# Designing a helical minibinder against a YceI family protein

How can a small helical protein hold a surface where greasy side chains sit among charges? Burying nonpolar groups favors association, but burying a charge without a partner is costly. The target, a YceI family protein from Betaproteobacteria, posed this problem with a site where methionine, valine and tryptophan lay among acidic and basic residues.

Target sequence: MSLTMVMFRSFVPPLGALLLAATQAGAQGVLIDKSEIRFVSKQMGVNVEGRFRKWKANIVFVPKDLDRSKADLEIDLGSIDLASEESETELKRPLWFDTSKFPVAKFVSSSIRNVGPDKYEVAGALTIKGVTKDAVVPFALKKDASGNSLAEGNFTLKRLDYRVGEKEWADTETVANDVIVRVRMVLPPVQG

Starting binder: MYELILALIALGLLIVRLFHELDEEAKAKGKDPDELEKEKRALMKEIRELIKEAQEEEEREKQ

In silico complex, binder last:
Amino acid sequence: MSLTMVMFRSFVPPLGALLLAATQAGAQGVLIDKSEIRFVSKQMGVNVEGRFRKWKANIVFVPKDLDRSKADLEIDLGSIDLASEESETELKRPLWFDTSKFPVAKFVSSSIRNVGPDKYEVAGALTIKGVTKDAVVPFALKKDASGNSLAEGNFTLKRLDYRVGEKEWADTETVANDVIVRVRMVLPPVQG
Amino acid sequence: MYELILALIALGLLIVRLFHELDEEAKAKGKDPDELEKEKRALMKEIRELIKEAQEEEEREKQ
Repeated sequence: MSLTMVMFRSFVPPLGALLLAATQAGAQGVLIDKSEIRFVSKQMGVNVEGRFRKWKANIVFVPKDLDRSKADLEIDLGSIDLASEESETELKRPLWFDTSKFPVAKFVSSSIRNVGPDKYEVAGALTIKGVTKDAVVPFALKKDASGNSLAEGNFTLKRLDYRVGEKEWADTETVANDVIVRVRMVLPPVQG
Repeated sequence: MYELILALIALGLLIVRLFHELDEEAKAKGKDPDELEKEKRALMKEIRELIKEAQEEEEREKQ
């Protein structure tokens, strides 16, 4: 038996082909590569951080006319990224997100208001696991070195209000009721 | 100490595994789901008390 004859007619693509890997702006111009949605949950006294790999945002931000502004967000809950696949699998089960029945979390803004220099609040309806609650998310606006607009919001939700982690996991001393959610949305400069 | 933190993270995963095995055993035996939930919550309470004691000891050792 011939052991191996490596006839390797490899055609190595030029390095420039890798530079054409898509840099895509999300819907409404959001720079997905620079944007993120993270959360922090305290479990048994230890902070555990996660993020979502897939989400969509429809952001229209008109600082001089906030009545025309909106910020809608859809998060693919199955895209959860944690330290371990076992934890990711558990959070998709019916006791947690129940992603087979409720694959997305959704925020639909109702109003945006200015509350100080470069500080705003977006009010809207947050739906997780089929439960809808009003939420008010404070966010700060700033510019990055490239002139992009950075909107950074940080708010706390109570997981049990959305029936996430009930029954044997409902003890808030074991898994905190508070979940800190951090959102960074990066928008390109307005073209003149 | 970081070893306690790592142990607590690993313990969380072991609890998830234990509860899944209890679920499978209960299905096979036709056990009342409400009784199973009560047993799991009692176990969780005992585990939480042990964790609190370990965390309090770790804090005292840092003094």

All structures were computed, and each effect on binding was a judgment from a prediction model's assessment of the interface, with nothing measured. Every mutant of the binder was compared with the parent sequence, meaning the best design up to that point.

## Around the target's Trp169 and its loop

The first mutant combined Ile15Leu, Val16Leu and Phe19Gln in helix 1. All three original residues lay against target Trp169, and they also touched target Met44, Glu90 and Glu168, respectively. It scored far below the parent sequence, and no reliable binding pose emerged. Exchanging an aromatic ring for a polar amide may have weakened the cover over the tryptophan, though the substitutions were not tested separately.

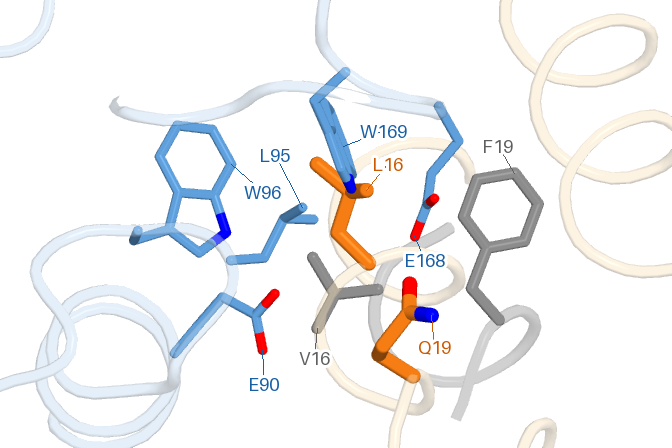
Val16Leu and Phe19Gln near target Glu90, Glu168 and Trp169, with the mutant overlaid on the earlier pose (old side chains gray, new ones orange, target residues blue). Here and below, any dashes link polar atoms that lie close in one sampled model; the discussion ignores those that don't recur across predictions.

Next came Leu8Gln, Glu37Trp, Met44Trp and Gln55Met. Binder Leu8 had touched target Val46, Glu37 target Lys167, and Met44 target Trp169 and Thr174, while Gln55 hydrogen-bonded to the backbone of target Met44. The set was predicted to be strongly deleterious. The model could not place this binder with confidence, perhaps because two bulky indoles crowded the loop.

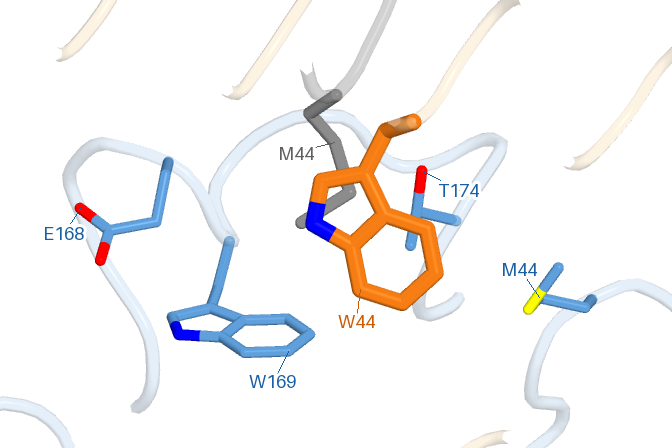
Binder Met44Trp beside target Met44, Glu168, Trp169 and Thr174.

Arg17Met, Met44Val and Arg48Tyr altered that same methionine and two arginines. Arg17 had formed a salt bridge with target Glu86, and Arg48 with target Asp171 and Glu173. This mutant also scored far below the parent sequence. No dependable pose remained, plausibly because two acidic patches had lost their positive partners at once.

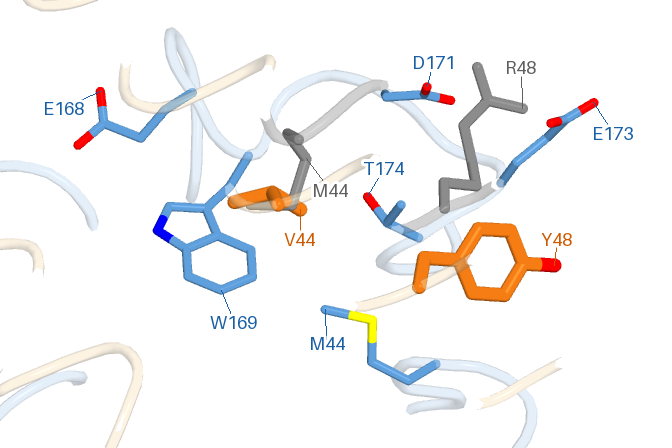
Binder Arg48Tyr and Met44Val near target Trp169, Asp171, Glu173 and Thr174.

Ile15Ser, Glu37Ala and Arg41His shortened three side chains. Ile15 had rested on target Met44 and Trp169, Glu37 on target Lys167, and Arg41 on target Lys167 and Glu168. The prediction was severely deleterious, with the binder's placement uncertain. Lost nonpolar surface and lost reach toward the loop could both have contributed.

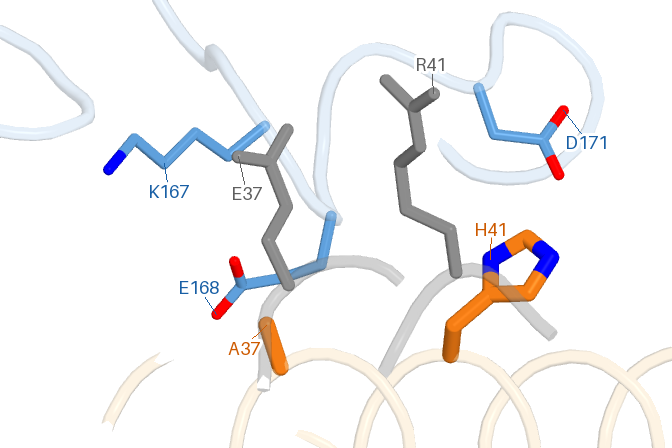
Arg41His and Glu37Ala beside target Lys167, Glu168 and Asp171.

Another mutant carried Val16Ala, Phe19Tyr and Glu37Pro, at positions that had contacted target Glu90, Trp169, Glu168 and Lys167. It scored below the parent sequence. The pose shifted: Ala16 only grazed target Thr174, and Tyr19 and Pro37 had no consistent partners. Binder Leu13 now met target Trp169 and Arg17 paired with target Glu90, but Leu8 and Ile15 left target Val46 and Trp169. A smaller side chain at 16 and a helix-breaking proline may have unsettled the original fit.

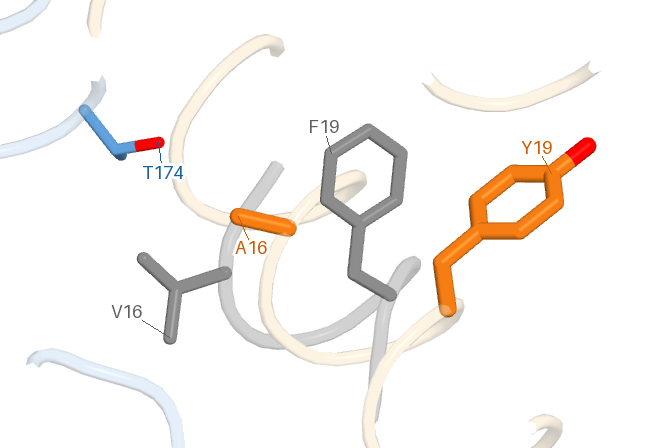
Val16Ala and Phe19Tyr with target Thr174, the old binder overlaid on the new pose.

## The target's acidic helix and neighboring strands

Leu8His, Leu13Lys, Val16Leu and His20Arg ran along helix 1. Leu8 had touched target Val46, Leu13 target Glu86, and Val16 target Glu90 and Trp169. His20 had hydrogen-bonded to target Glu90 and leaned on Arg93. The combination was predicted to be beneficial and became the parent sequence.

His8 kept the contact with target Val46 and added a hydrogen bond to target Gln43. Lys13 lay against target Glu86, Leu16 spanned target Glu86, Glu90 and Trp169, and Arg20 formed a salt bridge with target Glu90, despite the like charge of nearby Arg93. Elsewhere, Ile9 moved from target Val46 to Ala83, and Ile15 lost target Trp169. Added positive charge probably suited this acidic helix, although no single substitution could be credited. Val16Leu had also appeared in the first mutant, so its company evidently mattered.

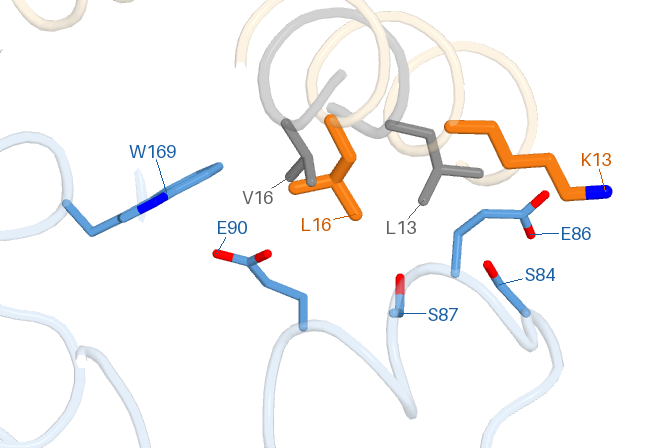
Val16Leu and Leu13Lys facing target Glu86, Ser87, Glu90 and Trp169.

Lys13His, Leu16Met, Arg20His and Arg48Met then changed three of those new residues, along with the arginine that paired with target Asp171 and Glu173 and hydrogen-bonded to Thr174. The result scored below the parent sequence. His13 hydrogen-bonded to target Ser84 and Glu86, and His20 to target Glu90, while Met16 touched only Glu90. Met48 packed against target Met44 and Thr174, and His8 lost its bond to target Gln43. The new hydrogen bonds apparently did not make up for the missing salt bridges.

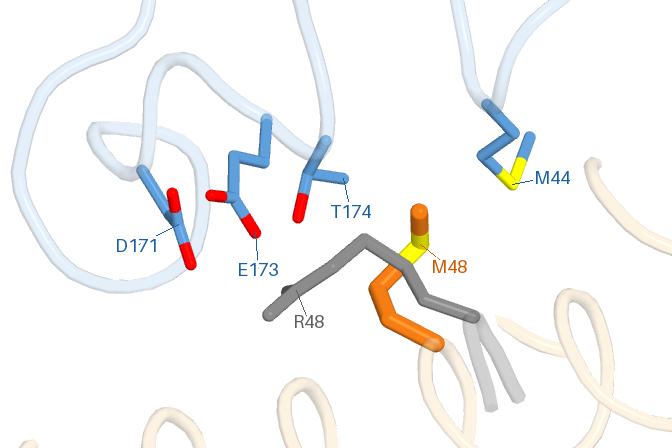
Arg48Met among target Met44, Asp171, Glu173 and Thr174.

His8Glu, Glu37Met and Arg48Pro replaced the binder's partners for target Gln43 and Val46, for Lys167 and Glu168, and for Asp171 and Glu173, respectively. Together they were predicted to be highly deleterious, and the model found no convincing pose. Proline probably distorted helix 2 besides removing its salt bridges to those last two acids.

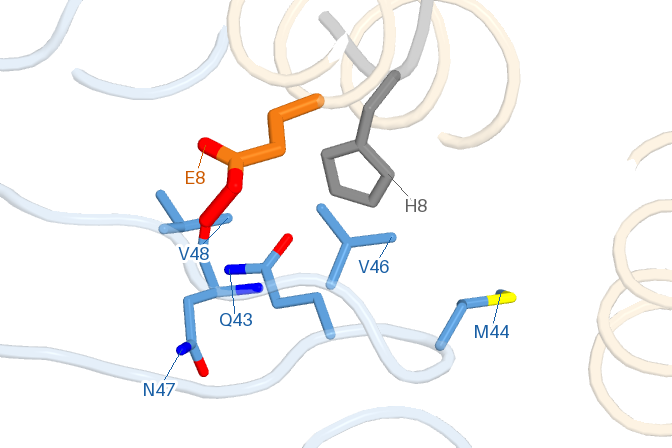
His8Glu beside target Gln43, Met44, Val46 and Val48.

In the following mutant, His8Leu restored the starting residue opposite target Gln43 and Val46, Lys13Asn changed the contact with target Glu86, and Glu37Tyr changed that with target Lys167 and Glu168. It scored far below the parent sequence and could not be docked reliably. Leu8 had been compatible with the starting pose, so suspicion fell more on the other two substitutions or on the combination.

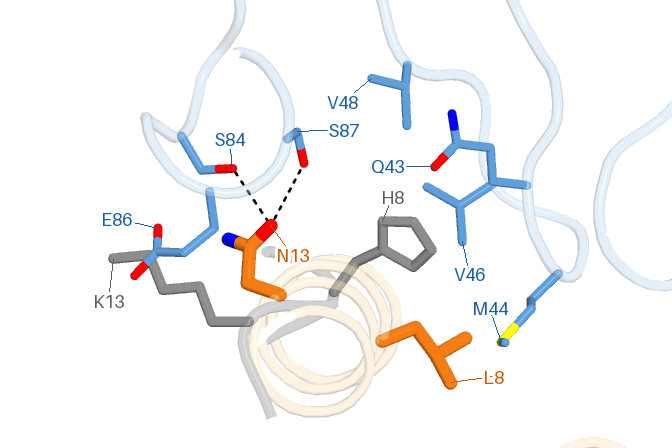
Lys13Asn and His8Leu near target Gln43, Val46, Ser84 and Glu86.

## Charge and packing along the binder's second helix

Arg20Tyr, Lys40Leu, Arg48Leu and Gln55Met were made together. The three basic residues had paired with target Glu90, Glu168, and Asp171 and Glu173, respectively, whereas Gln55 had no stable contact at this stage. The predicted effect was strongly deleterious. No trustworthy pose was found, consistent with several target carboxylates being left without a countercharge.

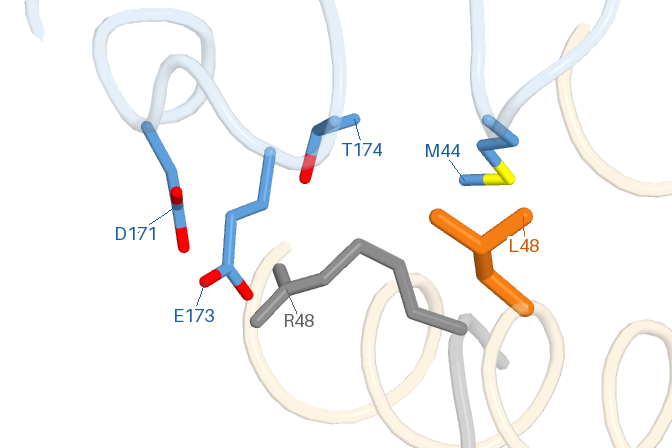
Arg48Leu near target Asp171, Glu173 and Thr174, with the mutant overlaid on the earlier pose.

Arg41Lys, Met44Leu and Ile51Val each preserved the chemical class of the side chain. Binder Arg41 had touched target Glu168 and hydrogen-bonded to the backbone of Lys167. Binder Met44 had packed against target Met44, Trp169 and Thr174, and Ile51 against target Met44. This mutant scored above the parent sequence and replaced it.

Lys41 stayed on target Glu168 without the backbone bond, Leu44 settled against target Glu168 and Trp169, and Val51 merely brushed target Met44. Binder Ile15 regained target Trp169. Better packing around the tryptophan was one possibility, but the contacts did not clearly explain the gain.

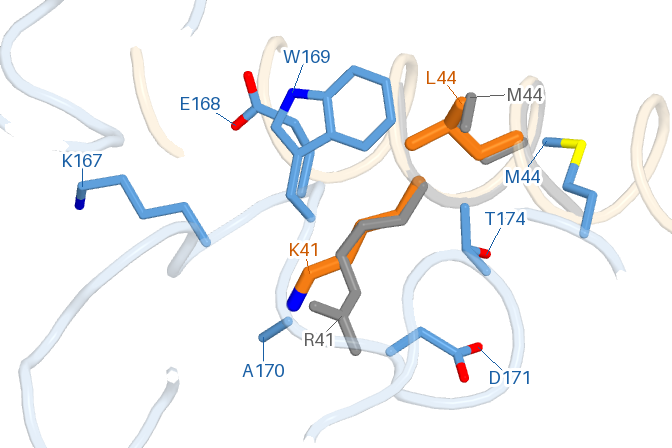
Binder Met44Leu and Arg41Lys beside target Lys167, Glu168, Trp169 and Thr174.

Arg20Ser, Lys41Glu and Arg48Ile affected the residues facing target Glu90, Glu168, and Asp171 and Glu173, respectively. The mutant scored far below the parent sequence. Ser20 made no lasting contact, Glu41 sat against the like-charged target Glu168, and Ile48 touched target Met44, Glu173 and Thr174 without salt bridges. Binder Lys52 picked up target Glu173, but this was seemingly too little to offset the lost charge pairing.

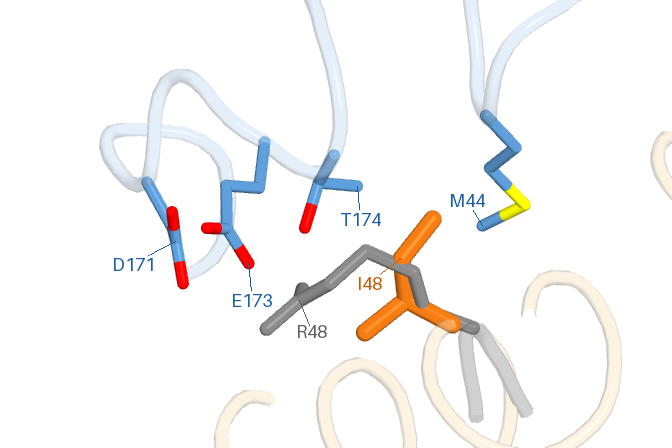
Arg48Ile near target Met44, Asp171, Glu173 and Thr174.

Glu37Asp, Lys41Glu and Leu44Gly changed three residues that all touched target Glu168, with Glu37 also reaching target Lys167 and Leu44 target Trp169. These substitutions were predicted to be severely deleterious, leaving the pose unresolved. Glycine removed a nonpolar contact and probably loosened the helix, while Glu41 again brought negative charge toward an acidic loop.

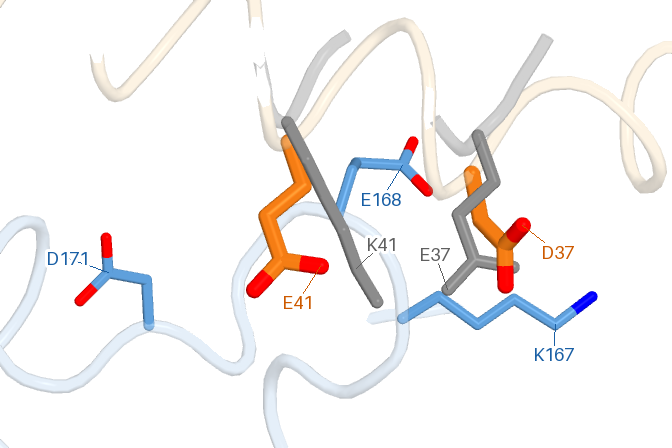
Glu37Asp and Lys41Glu opposite target Lys167, Glu168 and Asp171.

## Along the first helix and the interface rim

Gly12Met, Leu14Ala and Gln55Ile involved positions with little prior contact. Gly12 and Leu14 had no regular partners, and Gln55 only skimmed target Met44 and Val46. The mutant was predicted to be beneficial and was carried forward as the parent sequence. Met12 now packed on target Trp169, Ala14 remained clear of the target, and Ile55 grazed target Met44. Filling the space beside the tryptophan was a plausible cause, as was replacing a glycine within a helix, though neither was isolated.

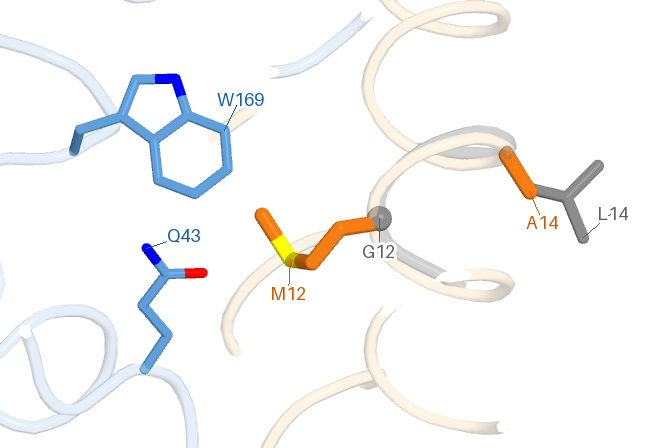
Gly12Met and Leu14Ala with target Gln43 and Trp169.

Ile5Thr, Ile9Phe and Leu16Met followed. Ile5 had lightly touched target Val46, Ile9 had rested on target Ala83, and Leu16 on target Glu86 and Glu90. This mutant scored below the parent sequence. Thr5 lost contact, Phe9 spread over target Val48, Ala83 and Ser84, and Met16 added target Ser87. A salt bridge between binder Asp23 and target Arg93 disappeared, which may have mattered. Touching more of the target did not ensure a better prediction.

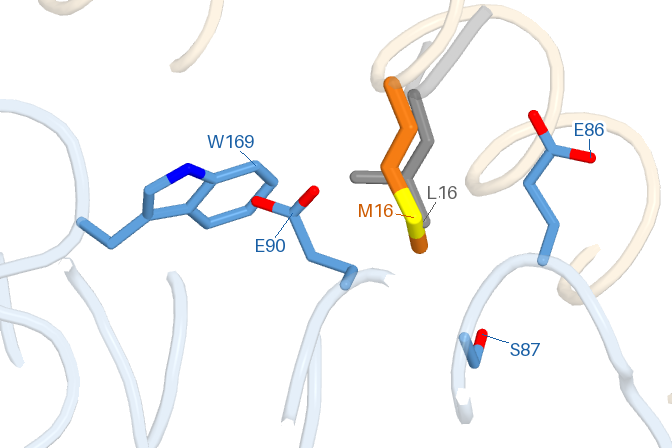
Leu16Met against target Glu86, Ser87, Glu90 and Trp169.

## The interface as a whole

The best design scored far above the starting binder and had a confidently predicted interface. It carried Leu8His, Gly12Met, Leu13Lys, Leu14Ala, Val16Leu, His20Arg, Arg41Lys, Met44Leu, Ile51Val and Gln55Ile.

Final binder: MYELILAHIALMKAILRLFRELDEEAKAKGKDPDELEKEKKALLKEIRELVKEAIEEEEREKQ

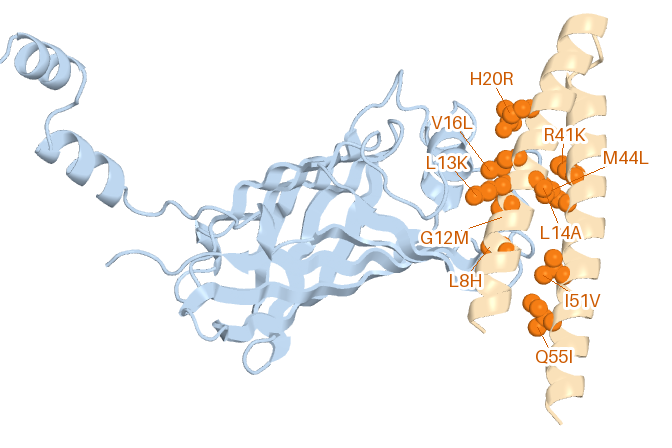
The final complex, with the target pale blue, the binder pale orange and side chains that differ from the start shown as orange spheres.

Because substitutions always came in groups, the lessons for individual positions remained inferences. The predictions favored a nonpolar center, with binder Met12, Ile15, Phe19 and Leu44 around target Trp169, and Ile47 and Val51 against target Met44. At the edge, His8 offered both packing and a hydrogen bond to target Gln43, and Ile9 covered target Ala83.

Around this center, the predictions favored long, basic side chains facing the target's acids: Lys13 and Arg17 at Glu86, Arg20 at Glu90, Lys40 and Lys41 at Glu168, and Arg48 at Asp171. Binder Leu16 lay across the acidic helix, while Asp23 and Glu37 faced target Arg93 and Lys167.

Every mutant that replaced Arg48 or Glu37 scored below its parent sequence. The predictions also argued against glutamate at binder position 41, methionine or alanine at 16, tryptophan, valine or glycine at 44, and proline within the second helix.